An antibody Fv against a zinc-finger domain-containing protein

Let's begin with a phenylalanine, perched on a short loop between two strands, right beside a glutamate. It belongs to our target, a transcription factor zinc-finger domain-containing protein from the Nitrospinae/Tectomicrobia group.

Here is the target sequence, possibly just one domain of that protein: MTADERRLLCPTCGMMIPIPDGTRPGDMFECPNCAGIMLRLGEKNGEEVLLPVQMISCPSCGERIPIDEETPVGTAVRHDGVDYVLTKEFGAFALEAV

And here is our starting antibody Fv: VH: QVQLQESGPGLVKPSETLSLTCAVSGYSDLSDFVVGWIRQPPGKGLEWIGSIDYGGSTFYNPSLKSRVTISVDTSKNQFSLKLSSVTAADTAVYYCAGRNKGNRKKVNWGQGTLVTVSS VL: QSVLTQPPSVSAAPGQKVTISCSGSSSNIGSGFVSWYQQLPGTAPKRLIYDYNKRSSGIPDRFSGSKSGTSATLGITGLQTGDEADYYCGTDDDDYDYVFGGGTKLEIK

Computed backbone of the complex, before any changes:
Amino acid sequence: MTADERRLLCPTCGMMIPIPDGTRPGDMFECPNCAGIMLRLGEKNGEEVLLPVQMISCPSCGERIPIDEETPVGTAVRHDGVDYVLTKEFGAFALEAV
Amino acid sequence: QVQLQESGPGLVKPSETLSLTCAVSGYSDLSDFVVGWIRQPPGKGLEWIGSIDYGGSTFYNPSLKSRVTISVDTSKNQFSLKLSSVTAADTAVYYCAGRNKGNRKKVNWGQGTLVTVSS
Amino acid sequence: QSVLTQPPSVSAAPGQKVTISCSGSSSNIGSGFVSWYQQLPGTAPKRLIYDYNKRSSGIPDRFSGSKSGTSATLGITGLQTGDEADYYCGTDDDDYDYVFGGGTKLEIK
């Protein structure tokens, strides 16, 4: 008899990874196989999926802001009372105050 | 003040792997840092190769991705570029350039290093 | 051809002004942000402008940037002999992630 373990595909490494107990939709966790890669439990077409997340330091307060990798450039982001726009340079995200 | 310096062999034989290191100095906290690798063939324009943040997330030029590996060694504050299966077309000056995600007013460039691919 | 199109060269006399264009598409400039880079002879590039109109630290205000539709423009006023350089635009792109224009040589005559 085997215990039912919830596993989903990590889009970064391609491995089926275990989902931590108590993880709810929208929660984030680090891929146990990919050092430093953050994932969000999301949903596509009624099925659970893992979505890659970039962590960006808030320019105003220094706290790390999770930004889903699929987020379009130009998206408005509000943090610590400051409005930002999401931008990129050299392929990596950044936040620019509006 | 943050300084970047490229290093590695200046001559690489065809079909071998080009390997460069970018050392970052003059800074106490690189946790928000991003390094990009850019190359420039002699007499030609700039081409972005790929980038990596200090946490290890990589972003690659799709036209080069099958041959490129970019990595970071956080214990040494060193960023590495490997380009496999090189040809004469890979002869170029290779630059590393770095920025913080939070303080966007400055991009720091290394001085560049010429890598020649020849037998 | 380059994904971003720049004129190969422009020329002007000291004290004059010039503009340098960068033509792209909805896949890059139209939905994204543009940087401009100066490369003096024999040196590494340096970024002049980011997010299409913001100057990098230490860049004088005679350098300016703008964007309209799928094109971006670098403006340089009060031209000096030290401005003779190659100028590149750069931007994120839906297909290529980050691309540079082909470059524009500014000659000061």

However believable they look, all the structures and outcomes here are computed, not measured. Numbering runs sequentially along each chain. I label the antibody's residues heavy-chain or light-chain; the others, including that phenylalanine, F90, and its neighbour E89, are the target's. Each step modifies the best design so far, the parent sequence.

We start with heavy-chain S51→G/G102→D and light-chain Y98→R. The serine rests against target F90 and hydrogen-bonds to its backbone, the glycine grazes P59, and the tyrosine lies against E89 and F90. The variant ranks far lower. It has no reliable modelled pose, so I can only suggest that disturbing two partners of F90 is costly.

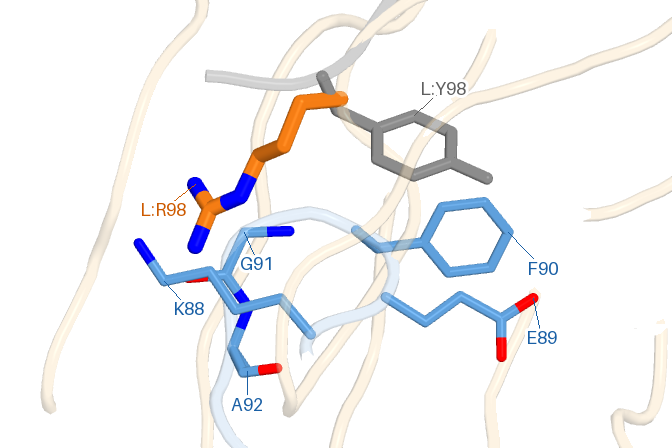
Light-chain Y98→R, overlaid on the parent's pose near target E89 and F90, with the old side chain gray, the new one orange and target residues blue. Dashes in these pictures mark polar contacts in a single prediction; the text follows the consensus of the predictions, so the two can differ.

Next come heavy-chain F59→Y and light-chain F33→R/D51→H. Heavy-chain F59 covers target G91 and A92, light-chain F33 covers V73, V85 and T87, and the aspartate meets T87 near the like-charged E96. This ranks far worse, and the antibody cannot be placed with confidence. Arginine may be a poor match for a patch of valines, though nothing isolates it.

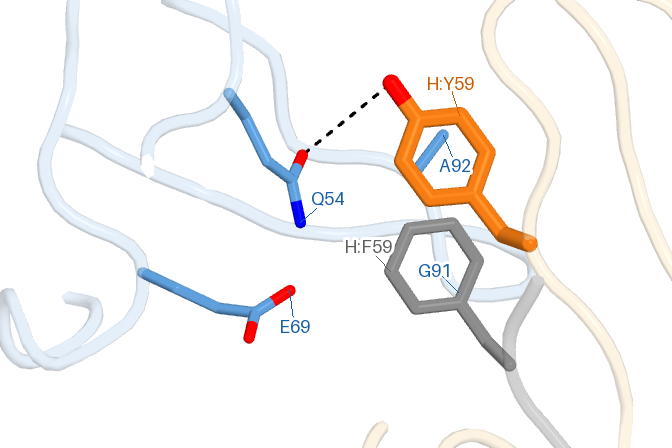
Heavy-chain F59→Y beside target Q54, G91 and A92.

Now take heavy-chain G55→S/F59→L and light-chain Y50→F. The glycine skims target A35 and G36, the phenylalanine sits on G91 and A92, and the tyrosine just reaches E96. The result ranks far lower, again without a trustworthy pose. Losing the heavy-chain ring is a plausible cause, since the other two contacts are marginal.

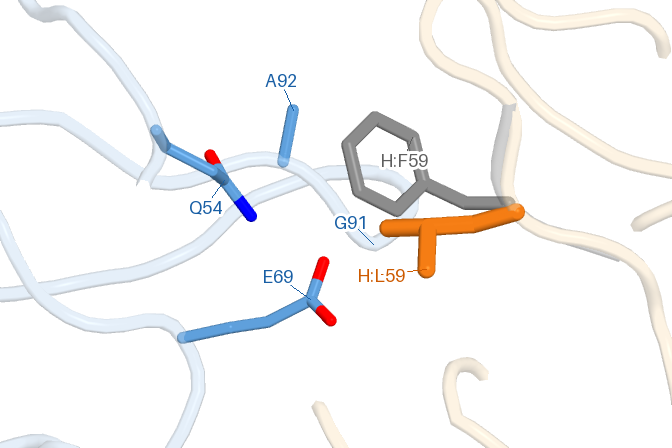
Heavy-chain F59→L, overlaid on the parent's pose near target G91 and A92.

Still on the starting sequence, we try heavy-chain F59→Q/K101→Y and light-chain Y98→I. The phenylalanine contacts target G91 and A92, the lysine I56, and the tyrosine E89 and F90. It ranks far worse and yields no dependable pose. Every replacement of heavy-chain F59 has now gone this way, suggesting a close fit there, although each came with other substitutions.

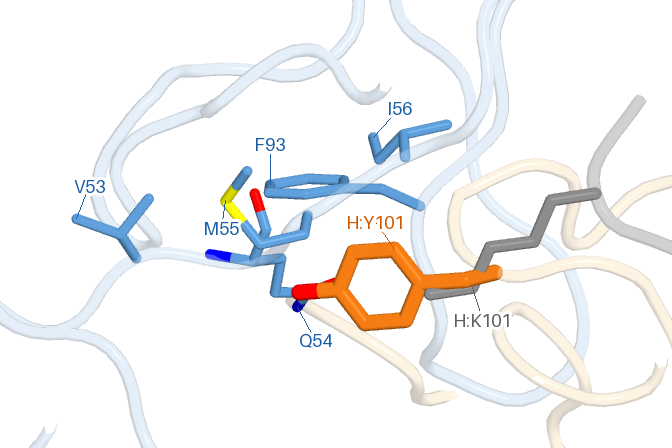
Heavy-chain K101→Y, overlaid on the parent's pose near target I56 and F93.

The next step is heavy-chain R99→Y/V107→Q, both in CDR-H3. The arginine forms a salt bridge with target E89 and hydrogen-bonds to the backbones of E89 and A92; the valine only brushes E89 and F90. This ranks higher and becomes the parent sequence. Tyrosine keeps the E89 backbone bond and leans on F90, while glutamine hydrogen-bonds to E89. Elsewhere, backbone bonds to target T12 and F93 appear as contacts with I56 and S57 go. Together, the pair may cover F90 better while still giving E89 a polar partner.

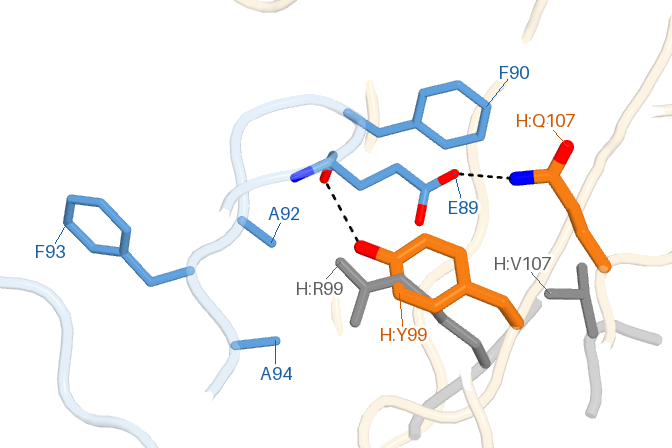
Heavy-chain R99→Y/V107→Q around target E89, F90 and A92.

From there we make heavy-chain K101→R/Q107→H and light-chain D97→G. The lysine touches target A94 and bonds to the F93 backbone, the glutamine bonds to E89, and the aspartate grazes G91. The variant ranks better, so we keep all three. Arginine retains the lysine's contacts and reaches I56, while glycine makes no lasting contact. Histidine holds the E89 bond and meets F90, which heavy-chain Y99 releases. Added packing with the hydrogen bonds preserved may be the reason.

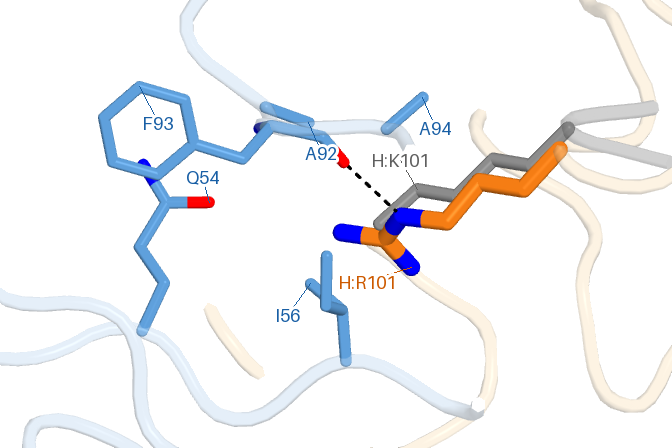
Heavy-chain K101→R among target I56, F93 and A94.

Consider heavy-chain S51→D/S57→D and light-chain G32→S. The serines hydrogen-bond to the backbones of target F90 and G36 respectively, and the glycine skims V73. This one ranks far lower. Both backbone bonds disappear, although heavy-chain D57 gains a salt bridge to R64; the new serine hardly reaches V73 and K88. A carboxylate pressed against F90, unable to donate a hydrogen bond, probably costs more than the bridge returns.

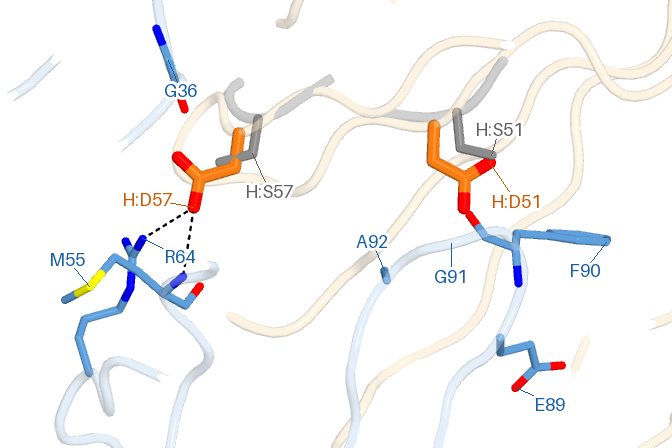
Heavy-chain S51→D/S57→D with target G36, R64 and F90.

What about heavy-chain Y99→R/R104→L with light-chain Y98→L? The heavy-chain tyrosine bonds to the backbone of target E89, the arginine bridges to E89 and E96, and the light-chain tyrosine rests on F90. The combination ranks far worse. The restored arginine recovers its original contacts and the light-chain leucine still meets F90, but heavy-chain L104 merely lies against A94 and E96. Trading salt bridges for a hydrocarbon beside an acid may hurt, as may losing two rings.

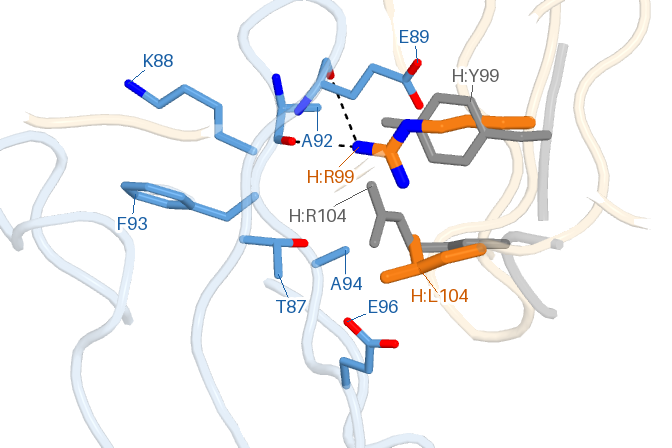
Heavy-chain Y99→R/R104→L near target E89, A94 and E96.

We move to heavy-chain Y99→F and light-chain K54→R/Y98→H. In order, the old residues bond to the target's E89 backbone, pair with E96, and touch F90. The design ranks about level, and the parent sequence stays. Phenylalanine loses the hydrogen bond but remains against E89, arginine keeps the salt bridge, and histidine meets F90. Preserving rings and charge seems enough here.

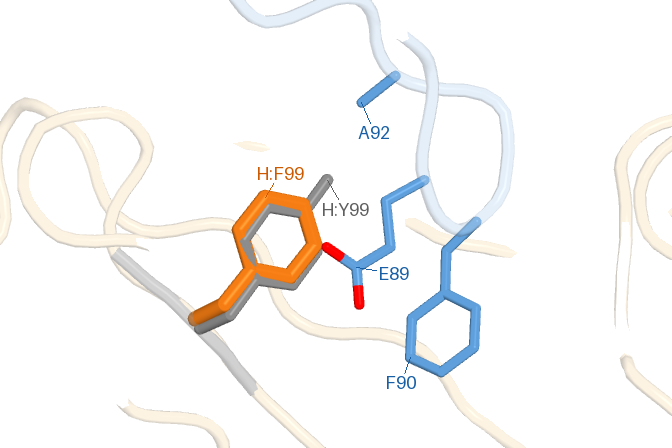
Heavy-chain Y99→F beside target E89, F90 and A92.

Then come heavy-chain R101→Y and light-chain D51→E/Y98→E. The arginine contacts target I56, A94 and the F93 backbone, the aspartate hydrogen-bonds to T87, and the tyrosine sits on F90. This step ranks far lower. The new tyrosine packs without bonding to F93. Light-chain E51 gives up its T87 bond and presses on E96, while light-chain E98 bonds to the F90 backbone. I suspect the lost bonds, and extra negative charge facing an acidic site.

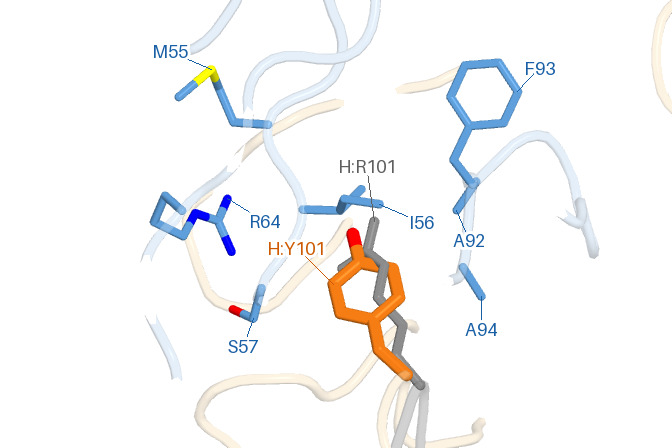
Heavy-chain R101→Y against target I56, F93 and A94.

Now we try heavy-chain H107→M and light-chain Y50→H. The old histidine bonds to target E89 and touches F90, and the tyrosine brushes E96. The ranking is essentially unchanged, so neither is kept. Methionine lies against E89 and F90, the new histidine makes only glancing contacts, and light-chain K54 loses its bridge to E96. Packing may offset the missing polar interactions.

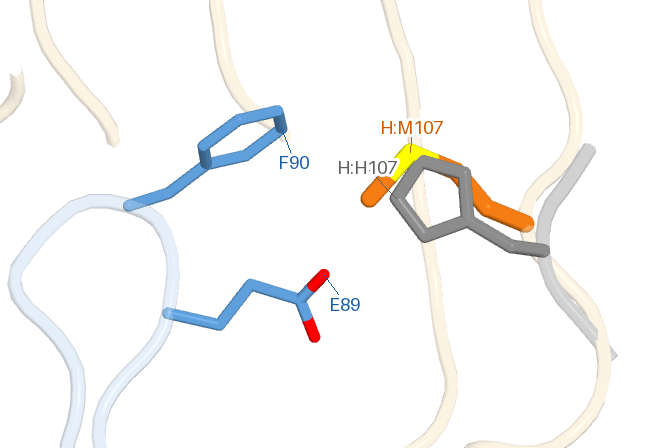
Heavy-chain H107→M next to target E89 and F90.

Our next substitutions are heavy-chain A97→L/R101→Q and light-chain Y50→K. The alanine touches target F90, the arginine spans I56, F93 and A94, and the tyrosine grazes E96. The variant ranks lower. Leucine still meets F90, glutamine keeps I56 and the F93 bond but loses A94, and lysine pairs with E96. Light-chain D92 also loses its bond to the G91 backbone, so perhaps the bulkier leucine nudges the target's loop.

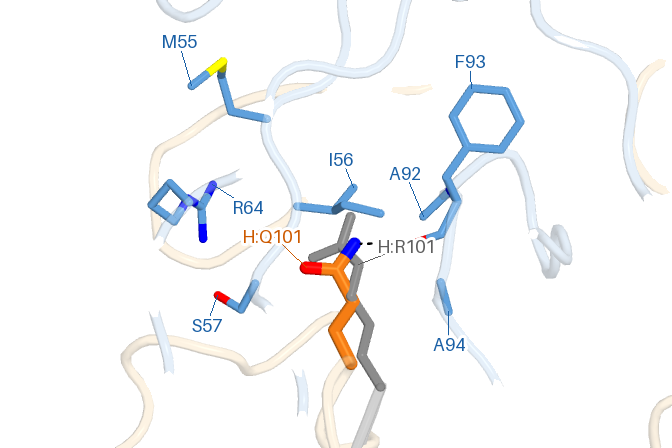
Heavy-chain R101→Q near target I56, F93 and A94.

Take heavy-chain G102→V and light-chain G32→Y/D92→E. The heavy-chain glycine has no persistent contact, the light-chain glycine skims target V73, and the aspartate touches K88 and bonds to the G91 backbone. This ranks higher, giving us a new parent sequence. Valine settles on P59, tyrosine on V73, and the longer glutamate adds a backbone bond to F90. Heavy-chain D32 gains a salt bridge to R64, and heavy-chain R101 shifts from I56 to Q54 and A92. Covering exposed nonpolar spots probably helps, but we cannot divide the credit.

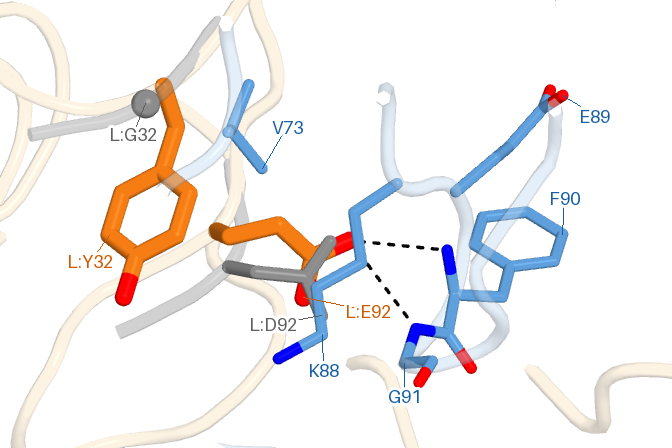
Light-chain G32→Y/D92→E with target V73, K88, F90 and G91.

On that parent we make heavy-chain D32→N/F33→V/H107→Q. The aspartate bonds to target S57 and pairs with R64, the phenylalanine has no stable target contact, and the histidine engages E89 and F90. It ranks about the same and is set aside. Asparagine keeps the S57 bond without the salt bridge, valine stays clear of the target, and glutamine reproduces the histidine's contacts. The R64 bridge appears dispensable.

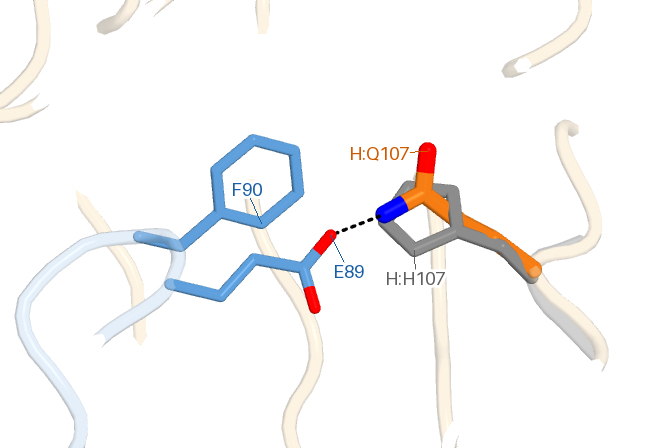
Heavy-chain H107→Q beside target E89 and F90.

Now consider heavy-chain Y99→H and light-chain F33→M/Y50→L. The heavy-chain tyrosine bonds to the target's E89 backbone, the phenylalanine covers V73, V85 and T87, and the light-chain tyrosine just reaches E96. This ranks worse. Histidine touches E89 and F90 without that bond, methionine only grazes T87, and leucine makes no lasting contact. Backbone bonds to target T12 and G36 also go. Since phenylalanine at heavy-chain 99 was tolerated without the E89 bond, uncovering the valines seems the likelier cause.

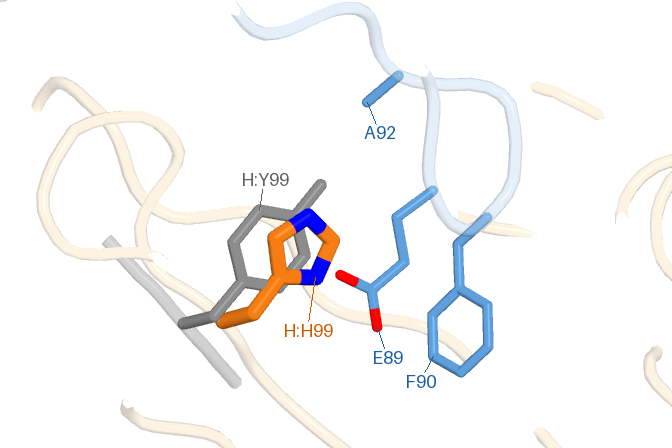
Heavy-chain Y99→H near target E89, F90 and A92.

The best design overall therefore carries heavy-chain R99→Y/K101→R/G102→V/V107→H and light-chain G32→Y/D92→E/D97→G. It ranks far higher than the start, with a confidently predicted interface.

Here is its sequence: VH: QVQLQESGPGLVKPSETLSLTCAVSGYSDLSDFVVGWIRQPPGKGLEWIGSIDYGGSTFYNPSLKSRVTISVDTSKNQFSLKLSSVTAADTAVYYCAGYNRVNRKKHNWGQGTLVTVSS VL: QSVLTQPPSVSAAPGQKVTISCSGSSSNIGSYFVSWYQQLPGTAPKRLIYDYNKRSSGIPDRFSGSKSGTSATLGITGLQTGDEADYYCGTEDDDYGYVFGGGTKLEIK

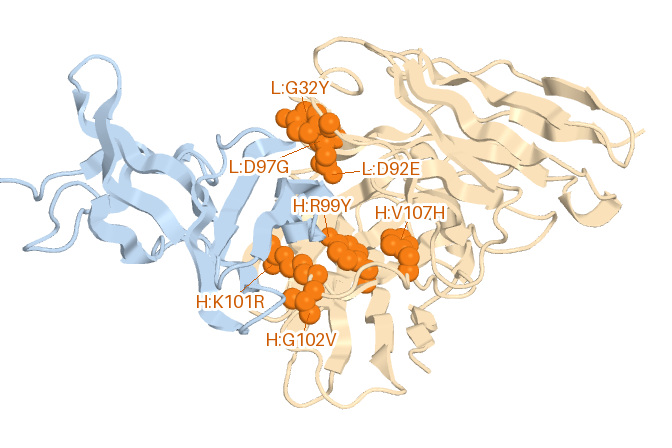
The whole final complex, with the target pale blue, the antibody pale orange and side chains that differ from the start as orange spheres.

So what does this target want? The predictions favor enclosing F90 with heavy-chain I38, W48 and H107 and light-chain Y98, while heavy-chain S51 and light-chain E92 hydrogen-bond to the loop's backbone and heavy-chain F59 covers G91 and A92. Beside E89 they favor tyrosine or phenylalanine at heavy-chain 99, and accept histidine, glutamine or methionine at heavy-chain 107. Positive charges from heavy-chain R104 and light-chain R47 and K54 complement target E89 and E96.

Farther out, they favor arginine at heavy-chain 101 to reach the F93 backbone, valine at heavy-chain 102 for P59, and aromatic rings at light-chain 32 and 33 over the V73 patch. Bearing in mind that the substitutions always came in groups, the predictions argue against acids at heavy-chain 51 or light-chain 98, tyrosine at heavy-chain 101, leucine at heavy-chain 104, and giving up either heavy-chain F59 or light-chain F33.